Researcher: The target is a DUF192 domain-containing protein from Actinomycetota, and the site spans loops and strand residues. The binder is an antibody Fv.

Target sequence: MRDLVSIAAAEVPATRGARRKGLLGRDGIEGAFVIKPCRQVHTVGMKFAIDVAFCDRTGLVVHSATLKPGRLSRLVMRSSLAIEAEAGSFKSWGLAIGDVIEVRS

Starting Fv: VH: EVQLVQSGAEVKKPGSSVKVSCKASGYTFNSYIISWVRQAPGQGLEWMGEILPKYDTAYYAQKFQGRVTITADESTSTAYMELSSLRSEDTAVYYCARTRSLAYPLDYWGQGTLVTVSS VL: NFMLTQPHSVSESPGKTVTISCTRSSGSIEDGPVQWYQQRPGSAPTTVIYRNTNRPSGVPDRFSGSIDSSSNSASLTISGLKTEDEADYYCQSFDVDNRALVFGGGTKLTVL

Backbone model:
């Protein structure tokens, strides 16, 4: 199992407003942005492409995708959280479907 | 040095149960998944199930659901696999092996435990 | 639920090249990284390729792995065959939907 904080700095929004806003209005992000709960993400109004990973309740990455701005991900029914990063980050971190990720605040 | 040391060989009668132990050393026990894989004589590798010791959560191959129980004891860094209602076709070498995730290989294997089921 | 199908056996002469296939029955071979194990008689398996194409430290570069999406398969290629390469070889992937590891049936490599 991999601790997300050992891979990259992780931002976990504490408020409902921060979760709804996500990465909107930013020019990029260093590290990861965690949305919990989350089964679908979008990039409408975003300025950069993202990598997204959807994890089930045990932290297993069950789906991953790269989204250009102005896209909507598939709905991932098993997902309990999503991990977002700048596009290319997951390749750099070695993060892939089948990884078991732990998120610590 | 990472090691997985399994309990010794067993001879069992049909209808009985067997419990094989797998003692881990040389790494942080809760950071890795322990899988159980068996191999009947002259046959291929067959995945039985796994445990995530940190979450005390086990998953089983559909074939073994209801007959296998996989547990772990963090205080002794030991995983266990118990197979019930033994049949002659359960005669096999039983391995424990670790991985960091499903996306990575089983990188260290125990020495294997021969379980023989005969009348 | 998917299966990984390997040839039962392959053989080739020392110094030659052999390729062992691993075909996925449903879903895409790209849905999960493929691992390859070598098993000699009386021993536990050891990893020779992981995550499709990577070699662990200590595995000779004559071992290589590849993915072919058009045939929905993975391949292990061993060049410059040596007699010590005679072993059983297993591919392995995972079924994320069922949270299960899946092994191929295994291939016996004979070096003549």
């Amino acid at each position: 199992m991999r601790d997300l904080v050992s891979i990259a700095a992780a931002e976990v929004p504490a408020t409902r407003g921060a979760r709804r806003k996500g990465l909107l209005g930013r020019d990029g992000i260093e590290g990861a942005f965690v949305i919990k709960p989350c089964r679908q993400v979008h990039t409408v109004g975003m300025k950069f492409a993202i990598d997204v990973a959807f994890c089930d309740r045990t932290g297993l990455v069950v789906h991953s995708a790269t989204l250009k701005p102005g896209r909507l991900s598939r709905l991932v029914m098993r997902s309990s959280l999503a991990i977002e990063a700048e596009a290319g980050s997951f390749k750099s971190w070695g993060l892939a479907i089948g990884d078991v990720i732990e998120v610590r605040s | 040095e990472v090691q997985l040391v399994q309990s010794g060989a067993e001879v069992k009668k049909p209808g009985s149960s067997v419990k094989v132990s797998c003692k881990a050393s040389g790494y942080t026990f809760n950071s890795y998944i322990i899988s159980w894989v068996r191999q009947a004589p002259g046959q291929g590798l067959e995945w039985m199930g796994e445990i995530l010791p940190k979450y005390d959560t086990a998953y089983y191959a559909q074939k073994f659901q209801g007959r296998v129980t996989i547990t772990a004891d963090e205080s002794t860094s030991t995983a266990y696999m118990e197979l019930s209602s033994l049949r002659s076709e359960d005669t096999a070498v039983y391995y424990c092996a670790r991985t960091r995730s499903l996306a990575y290989p089983l990188d260290y294997w125990g020495q294997g435990t021969l379980v023989t089921v005969s009348s | 639920n998917f299966m990984l199908t390997q040839p039962h056996s392959v053989s080739e002469s020392p110094g030659k090249t052999v390729t062992i296939s691993c075909t996925r029955s449903s879903g895409s071979i790209e849905d999960g990284p493929v691992q390859w194990y070598q098993q000699r008689p009386g021993s536990a398996p050891t990893t020779v390729i992981y995550r499709n194409t990577n070699r662990p430290s200590g595995v000779p570069d004559r071992f290589s792995g590849s993915i072919d999406s058009s045939s929905n398969s993975a391949s292990l290629t061993i060049s410059g065959l040596k007699t010590e390469d005679e072993a059983d070889y297993y591919c392995q992937s995972f079924d994320v939907d069922n949270r299960a590891l899946v092994f191929g049936g295994g291939t016996k490599l004979t070096v003549l």

Modeller: The site takes in the target's N-terminus, much of Asp56 to Val62, Arg78 and much of Gly94 to Glu102. Numbering is sequential along each chain, with binder residues marked heavy or light. All structures and binding effects here are computed estimates, untested by experiment.

Researcher: What does heavy L52T do?

Modeller: Heavy Leu52, in CDR-H2, only grazes target Met1. The mutation is predicted to be damaging, so the starting design remains the incumbent, our best so far. The mutant has no reliable pose, and that faint contact hardly explains the loss.

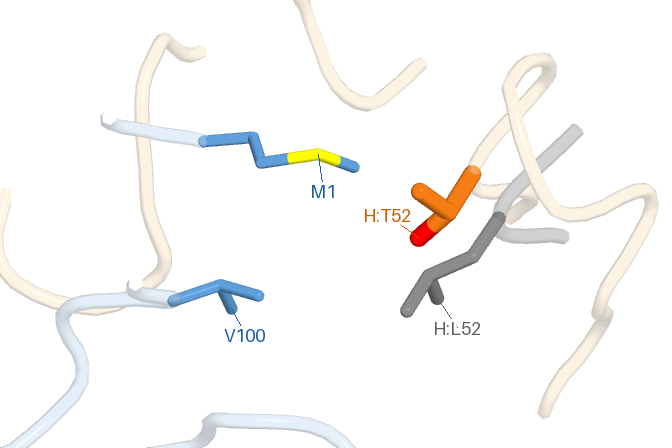
Heavy L52T near target Met1 and Val100, with the old side chain gray, the new one orange and target residues blue. Dashes in these pictures mark polar contacts in a single prediction; the discussion ignores those that don't recur across predictions.

Researcher: And heavy R100F, in CDR-H3?

Modeller: Heavy Arg100 makes a backbone hydrogen bond with target Met1 and lies near the like charge of target Arg2. Phenylalanine is predicted to be damaging and is dropped. Its placement is uncertain, but losing a flexible, polar side chain may cost more than relieving repulsion gains.

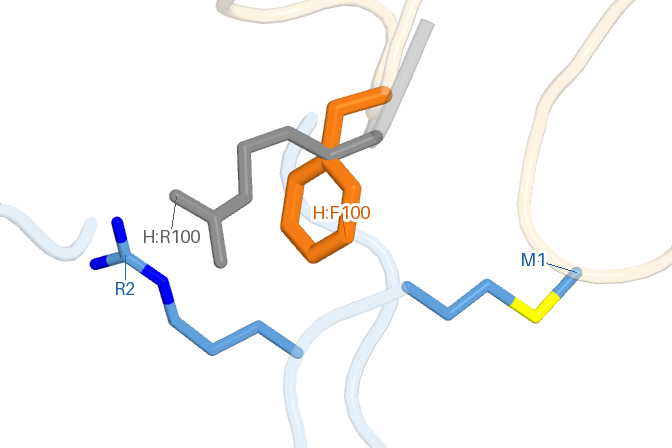
Heavy R100F with target Met1 and Arg2.

Researcher: What about heavy A103L, in the same loop?

Modeller: Heavy Ala103 rests against target Gly98, and their backbones share a hydrogen bond. Leucine is predicted to be damaging, so alanine stays. No dependable pose emerges; plausibly, such close backbones leave little room for a larger side chain.

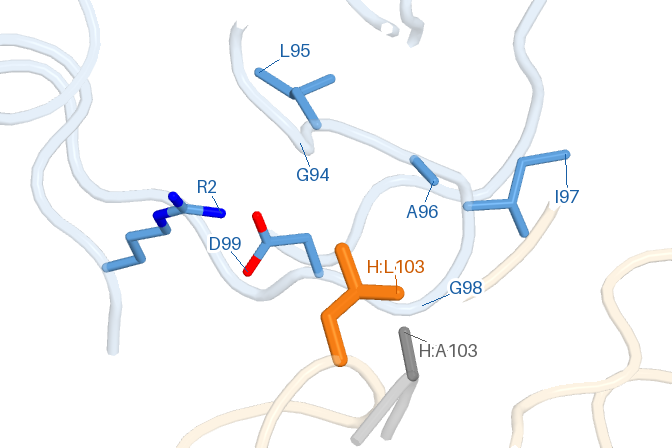
Heavy A103L with target Arg2 and Gly94 through Asp99.

Researcher: How does light R51H fare?

Modeller: Light Arg51, in CDR-L2, brushes target Gly94, Ala96 and Asp99. The incumbent stands, as histidine is predicted to be damaging. Its contacts are unresolved, though a shorter, mostly neutral residue probably complements the target's acidic Asp99 less well.

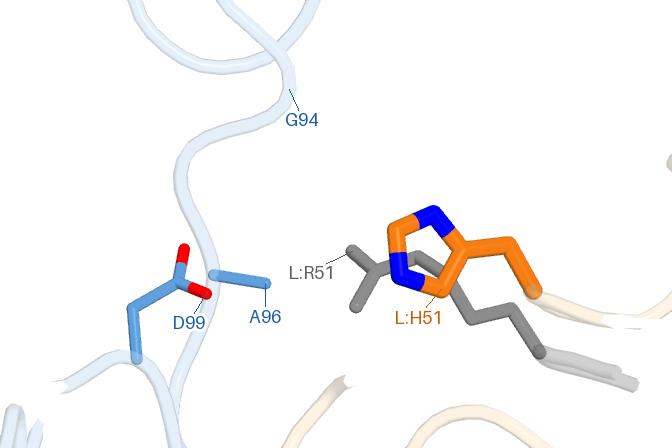
Light R51H with target Gly94, Ala96 and Asp99.

Researcher: What happens with light V96I?

Modeller: Light Val96, in CDR-L3, lies against target Val62 and Ile97, with a backbone hydrogen bond to target Arg78. Isoleucine is predicted to be advantageous, and this mutant becomes the incumbent. It keeps those contacts and also reaches target Leu60, so the extra carbon likely covers this hydrophobic patch more fully.

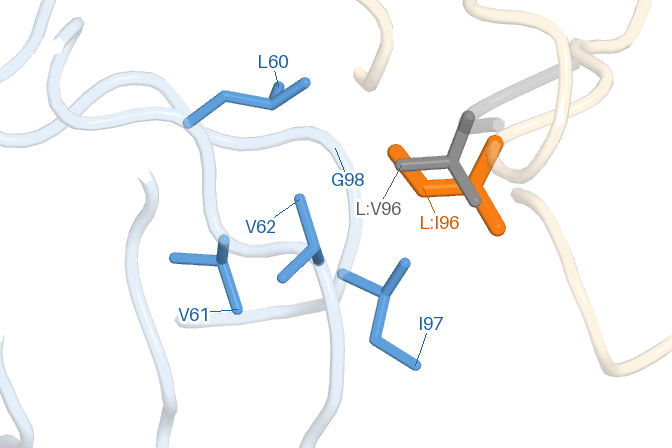
Light V96I with target Leu60, Val62 and Ile97.

Researcher: And heavy S101F on that background?

Modeller: Heavy Ser101, in CDR-H3, nestles against target Asp99 and hydrogen bonds to it and to the backbone of target Gly98. Phenylalanine is predicted to be severely damaging and is discarded. The complex cannot be placed confidently, but the ring lacks serine's hydroxyl and probably crowds a tight, polar spot.

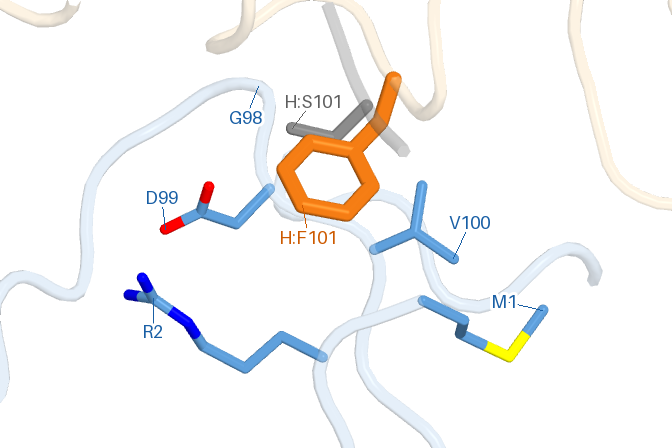
Heavy S101F with target Gly98, Asp99 and Val100.

Researcher: What does heavy A103H do?

Modeller: In the incumbent, heavy Ala103 still sits against target Gly98. Histidine is predicted to be strongly damaging, so alanine remains. There is no trustworthy pose, but with both a greasy and a polar replacement faring badly, size is the likely problem.

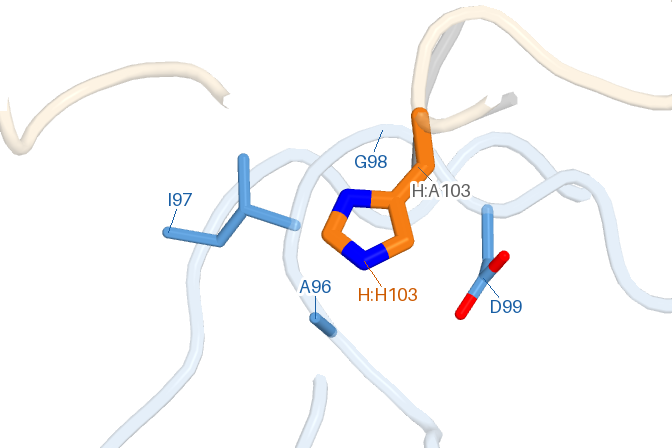
Heavy A103H with target Ala96 through Asp99.

Researcher: How about its neighbor, heavy Y104R?

Modeller: Heavy Tyr104 skims target Arg2 and Asp99. Arginine is predicted to be advantageous and joins the incumbent. It makes only glancing contact with target Met1, Leu4 and Asp99. Elsewhere, heavy Arg100 gains a salt bridge to target Asp3, while target Met1 loses its backbone hydrogen bonds to heavy Ser31 and Arg100 and its packing with heavy Lys54. The benefit may come from this rearrangement or from positive charge near target Asp99; the direct contacts don't settle it.

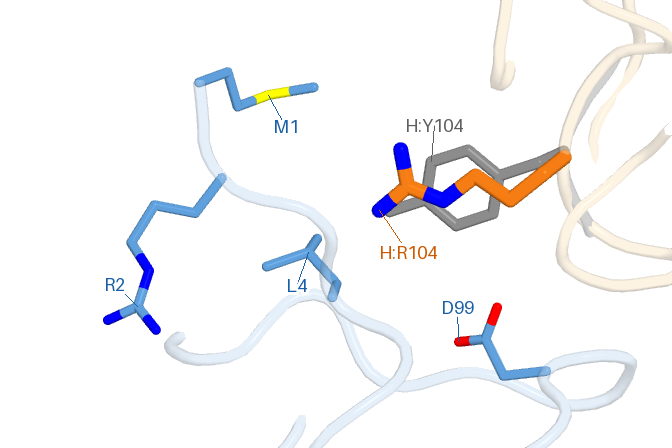
Heavy Y104R with target Met1, Arg2, Leu4 and Asp99.

Researcher: What comes of heavy Y59Q?

Modeller: Heavy Tyr59, in CDR-H2, just reaches target Thr58. Glutamine is predicted to be highly damaging and is left behind. No clear pose results, and the old contact doesn't account for so large an effect. The ring may support neighboring binder loops.

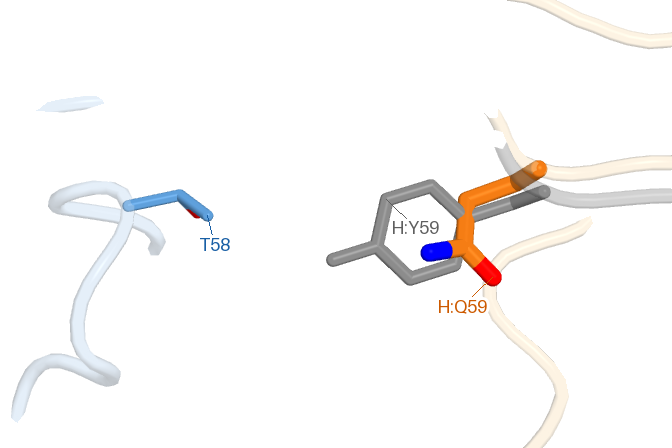
Heavy Y59Q with target Thr58.

Researcher: And light V34Y?

Modeller: Light Val34, in CDR-L1, has no consistent contact with the target. Tyrosine is predicted to be tolerated, with essentially no change, so the incumbent keeps valine. The ring finds no lasting contact either, which probably explains the indifference.

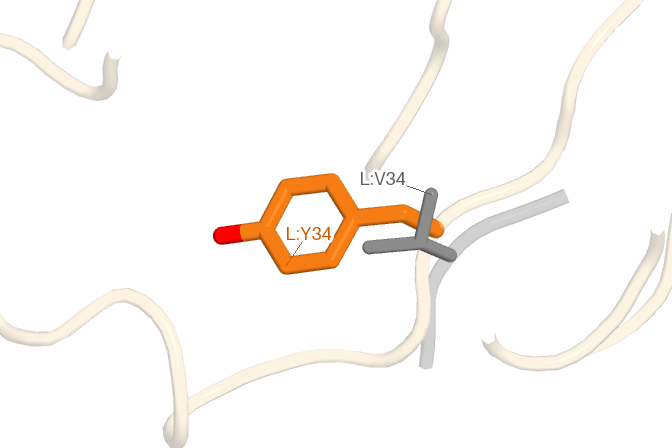
Light V34Y, with no target residue close enough to draw.

Researcher: What about light R99Y, in CDR-L3?

Modeller: Light Arg99 forms a salt bridge with target Asp56, hydrogen bonds to target Thr58 and leans on target Leu60. The swap is predicted to be tolerated, about level with the incumbent, and isn't adopted. Tyrosine retains only the packing. Heavy Arg100 also loses its bridge to target Asp3, and heavy Ser101 its hydrogen bond to target Asp99. Perhaps the ring's contact with target Leu60 compensates.

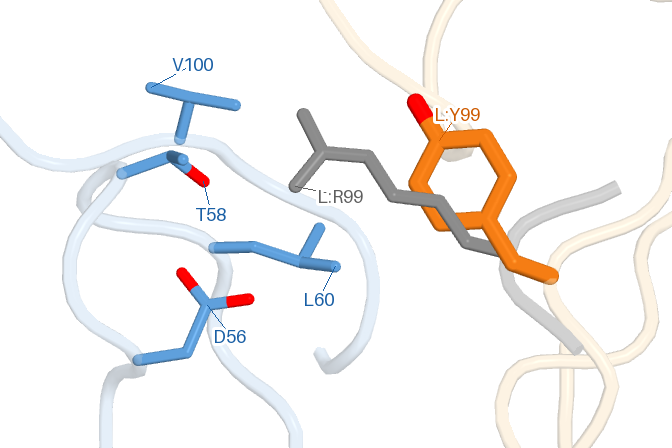
Light R99Y with target Asp56, Thr58 and Leu60.

Researcher: And light R99K?

Modeller: This replaces the same arginine, with its contacts to target Asp56, Thr58 and Leu60. Lysine is predicted to be severely damaging, so arginine stays. The mutant's pose is uncertain, but charge alone seems insufficient. Arginine and tyrosine both offer a broad, flat group, which may suit this surface.

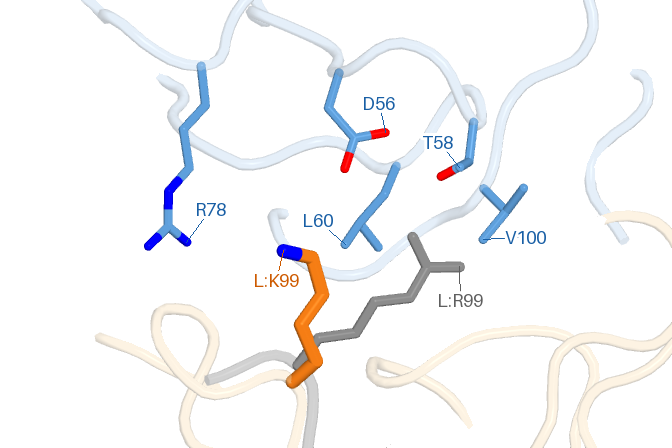
Light R99K with target Asp56, Thr58, Leu60 and Arg78.

Researcher: How does heavy S31D fare?

Modeller: Heavy Ser31, in CDR-H1, now only grazes target Glu102. Aspartate is predicted to be tolerated, making no real difference, and the incumbent holds. It puts a like charge near target Glu102, and the bridge from heavy Arg100 to target Asp3 disappears. Water may screen the repulsion at this edge.

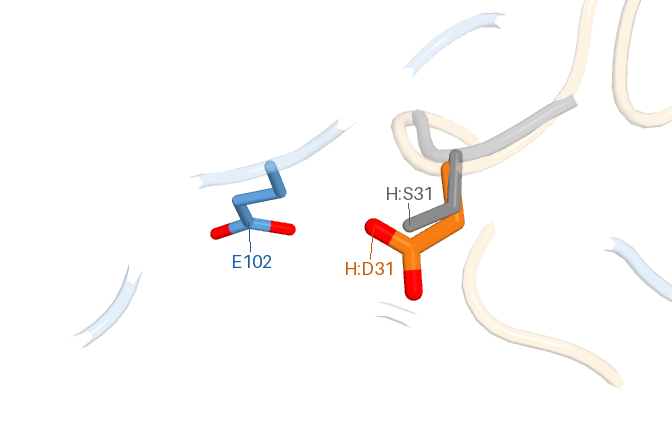
Heavy S31D with target Glu102.

Researcher: What happens with light P33L?

Modeller: Light Pro33, in CDR-L1, lightly touches target Ile97. Leucine is predicted to be strongly advantageous, giving a new incumbent. It merely brushes target Ala96, and heavy Arg100 loses its bridge to target Asp3, so the contacts don't explain the gain. Removing proline's constraint may let the loop settle more favorably.

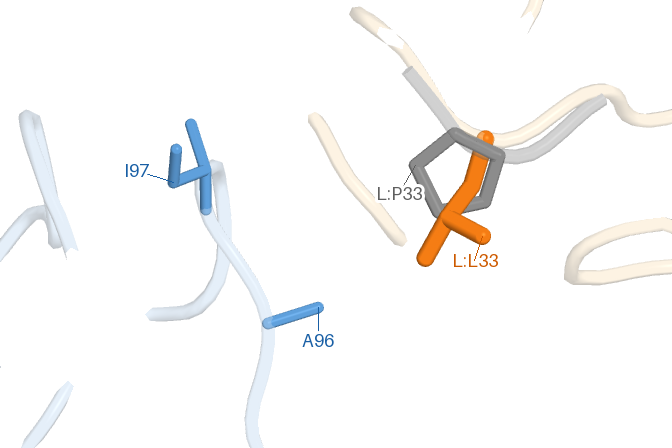
Light P33L with target Ala96 and Ile97.

Researcher: And heavy K54H?

Modeller: Heavy Lys54, in CDR-H2, has only marginal contact with target Glu102, its salt bridge partner in the starting design. Histidine is predicted to be tolerated, with no appreciable change, so lysine stays. The new residue has no persistent target contact, suggesting this position now contributes little.

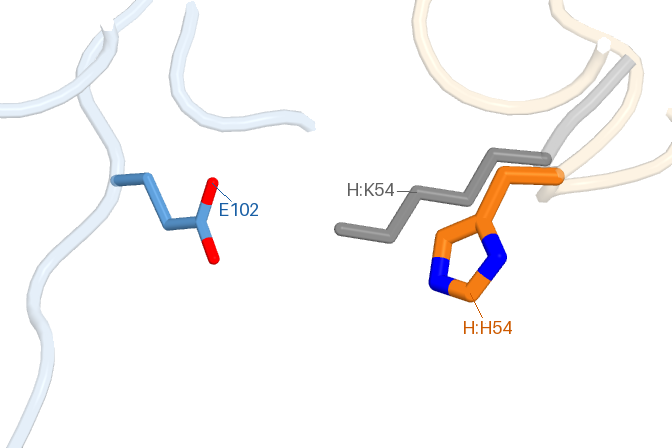
Heavy K54H with target Glu102.

Researcher: Which design is best overall?

Modeller: It is light V96I + heavy Y104R + light P33L, a combination predicted to be strongly advantageous over the start. Confidence in its modeled interface is moderate.

Final Fv: VH: EVQLVQSGAEVKKPGSSVKVSCKASGYTFNSYIISWVRQAPGQGLEWMGEILPKYDTAYYAQKFQGRVTITADESTSTAYMELSSLRSEDTAVYYCARTRSLARPLDYWGQGTLVTVSS VL: NFMLTQPHSVSESPGKTVTISCTRSSGSIEDGLVQWYQQRPGSAPTTVIYRNTNRPSGVPDRFSGSIDSSSNSASLTISGLKTEDEADYYCQSFDIDNRALVFGGGTKLTVL

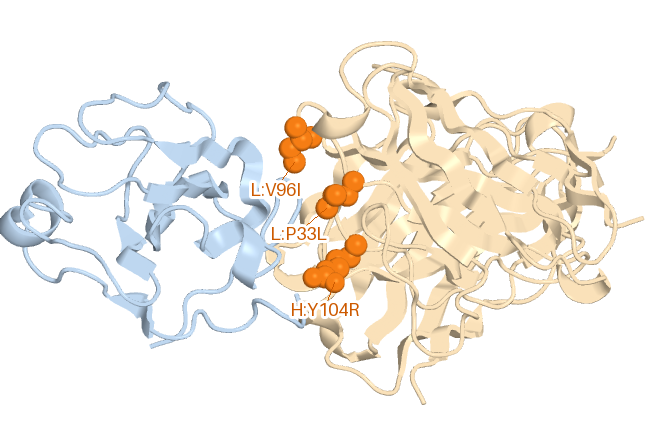
The final complex, with the target pale blue, the binder pale orange and side chains that differ from the start as orange spheres.

Researcher: What does this target want from a binder?

Modeller: The predictions favor an interface carried by CDR-H3 and CDR-L3. Heavy Ser101, Leu102 and Ala103 hydrogen bond to the backbone of target Gly98, with a small polar side chain preferred at heavy 101 and a small one at heavy 103. The target's hydrophobic Leu60, Val62 and Ile97 are covered by heavy Leu102, light Phe94 and light Ile96, where isoleucine improves on valine.

Around that core, they favor arginines: in the final model, heavy Arg100 pairs with target Glu102, light Arg51 with target Asp99, and light Arg99 with target Asp56, although tyrosine also serves at light 99. For less clear reasons, they prefer light Leu33 and heavy Arg104, despite the latter's closeness to target Arg2. They also favor keeping heavy Tyr59 and heavy Leu52, which, like heavy Tyr55, ends up against target Thr58.

They argue against bulk at heavy 101 or 103, phenylalanine at heavy 100, histidine at light 51, and treating lysine as a stand-in for arginine at light 99.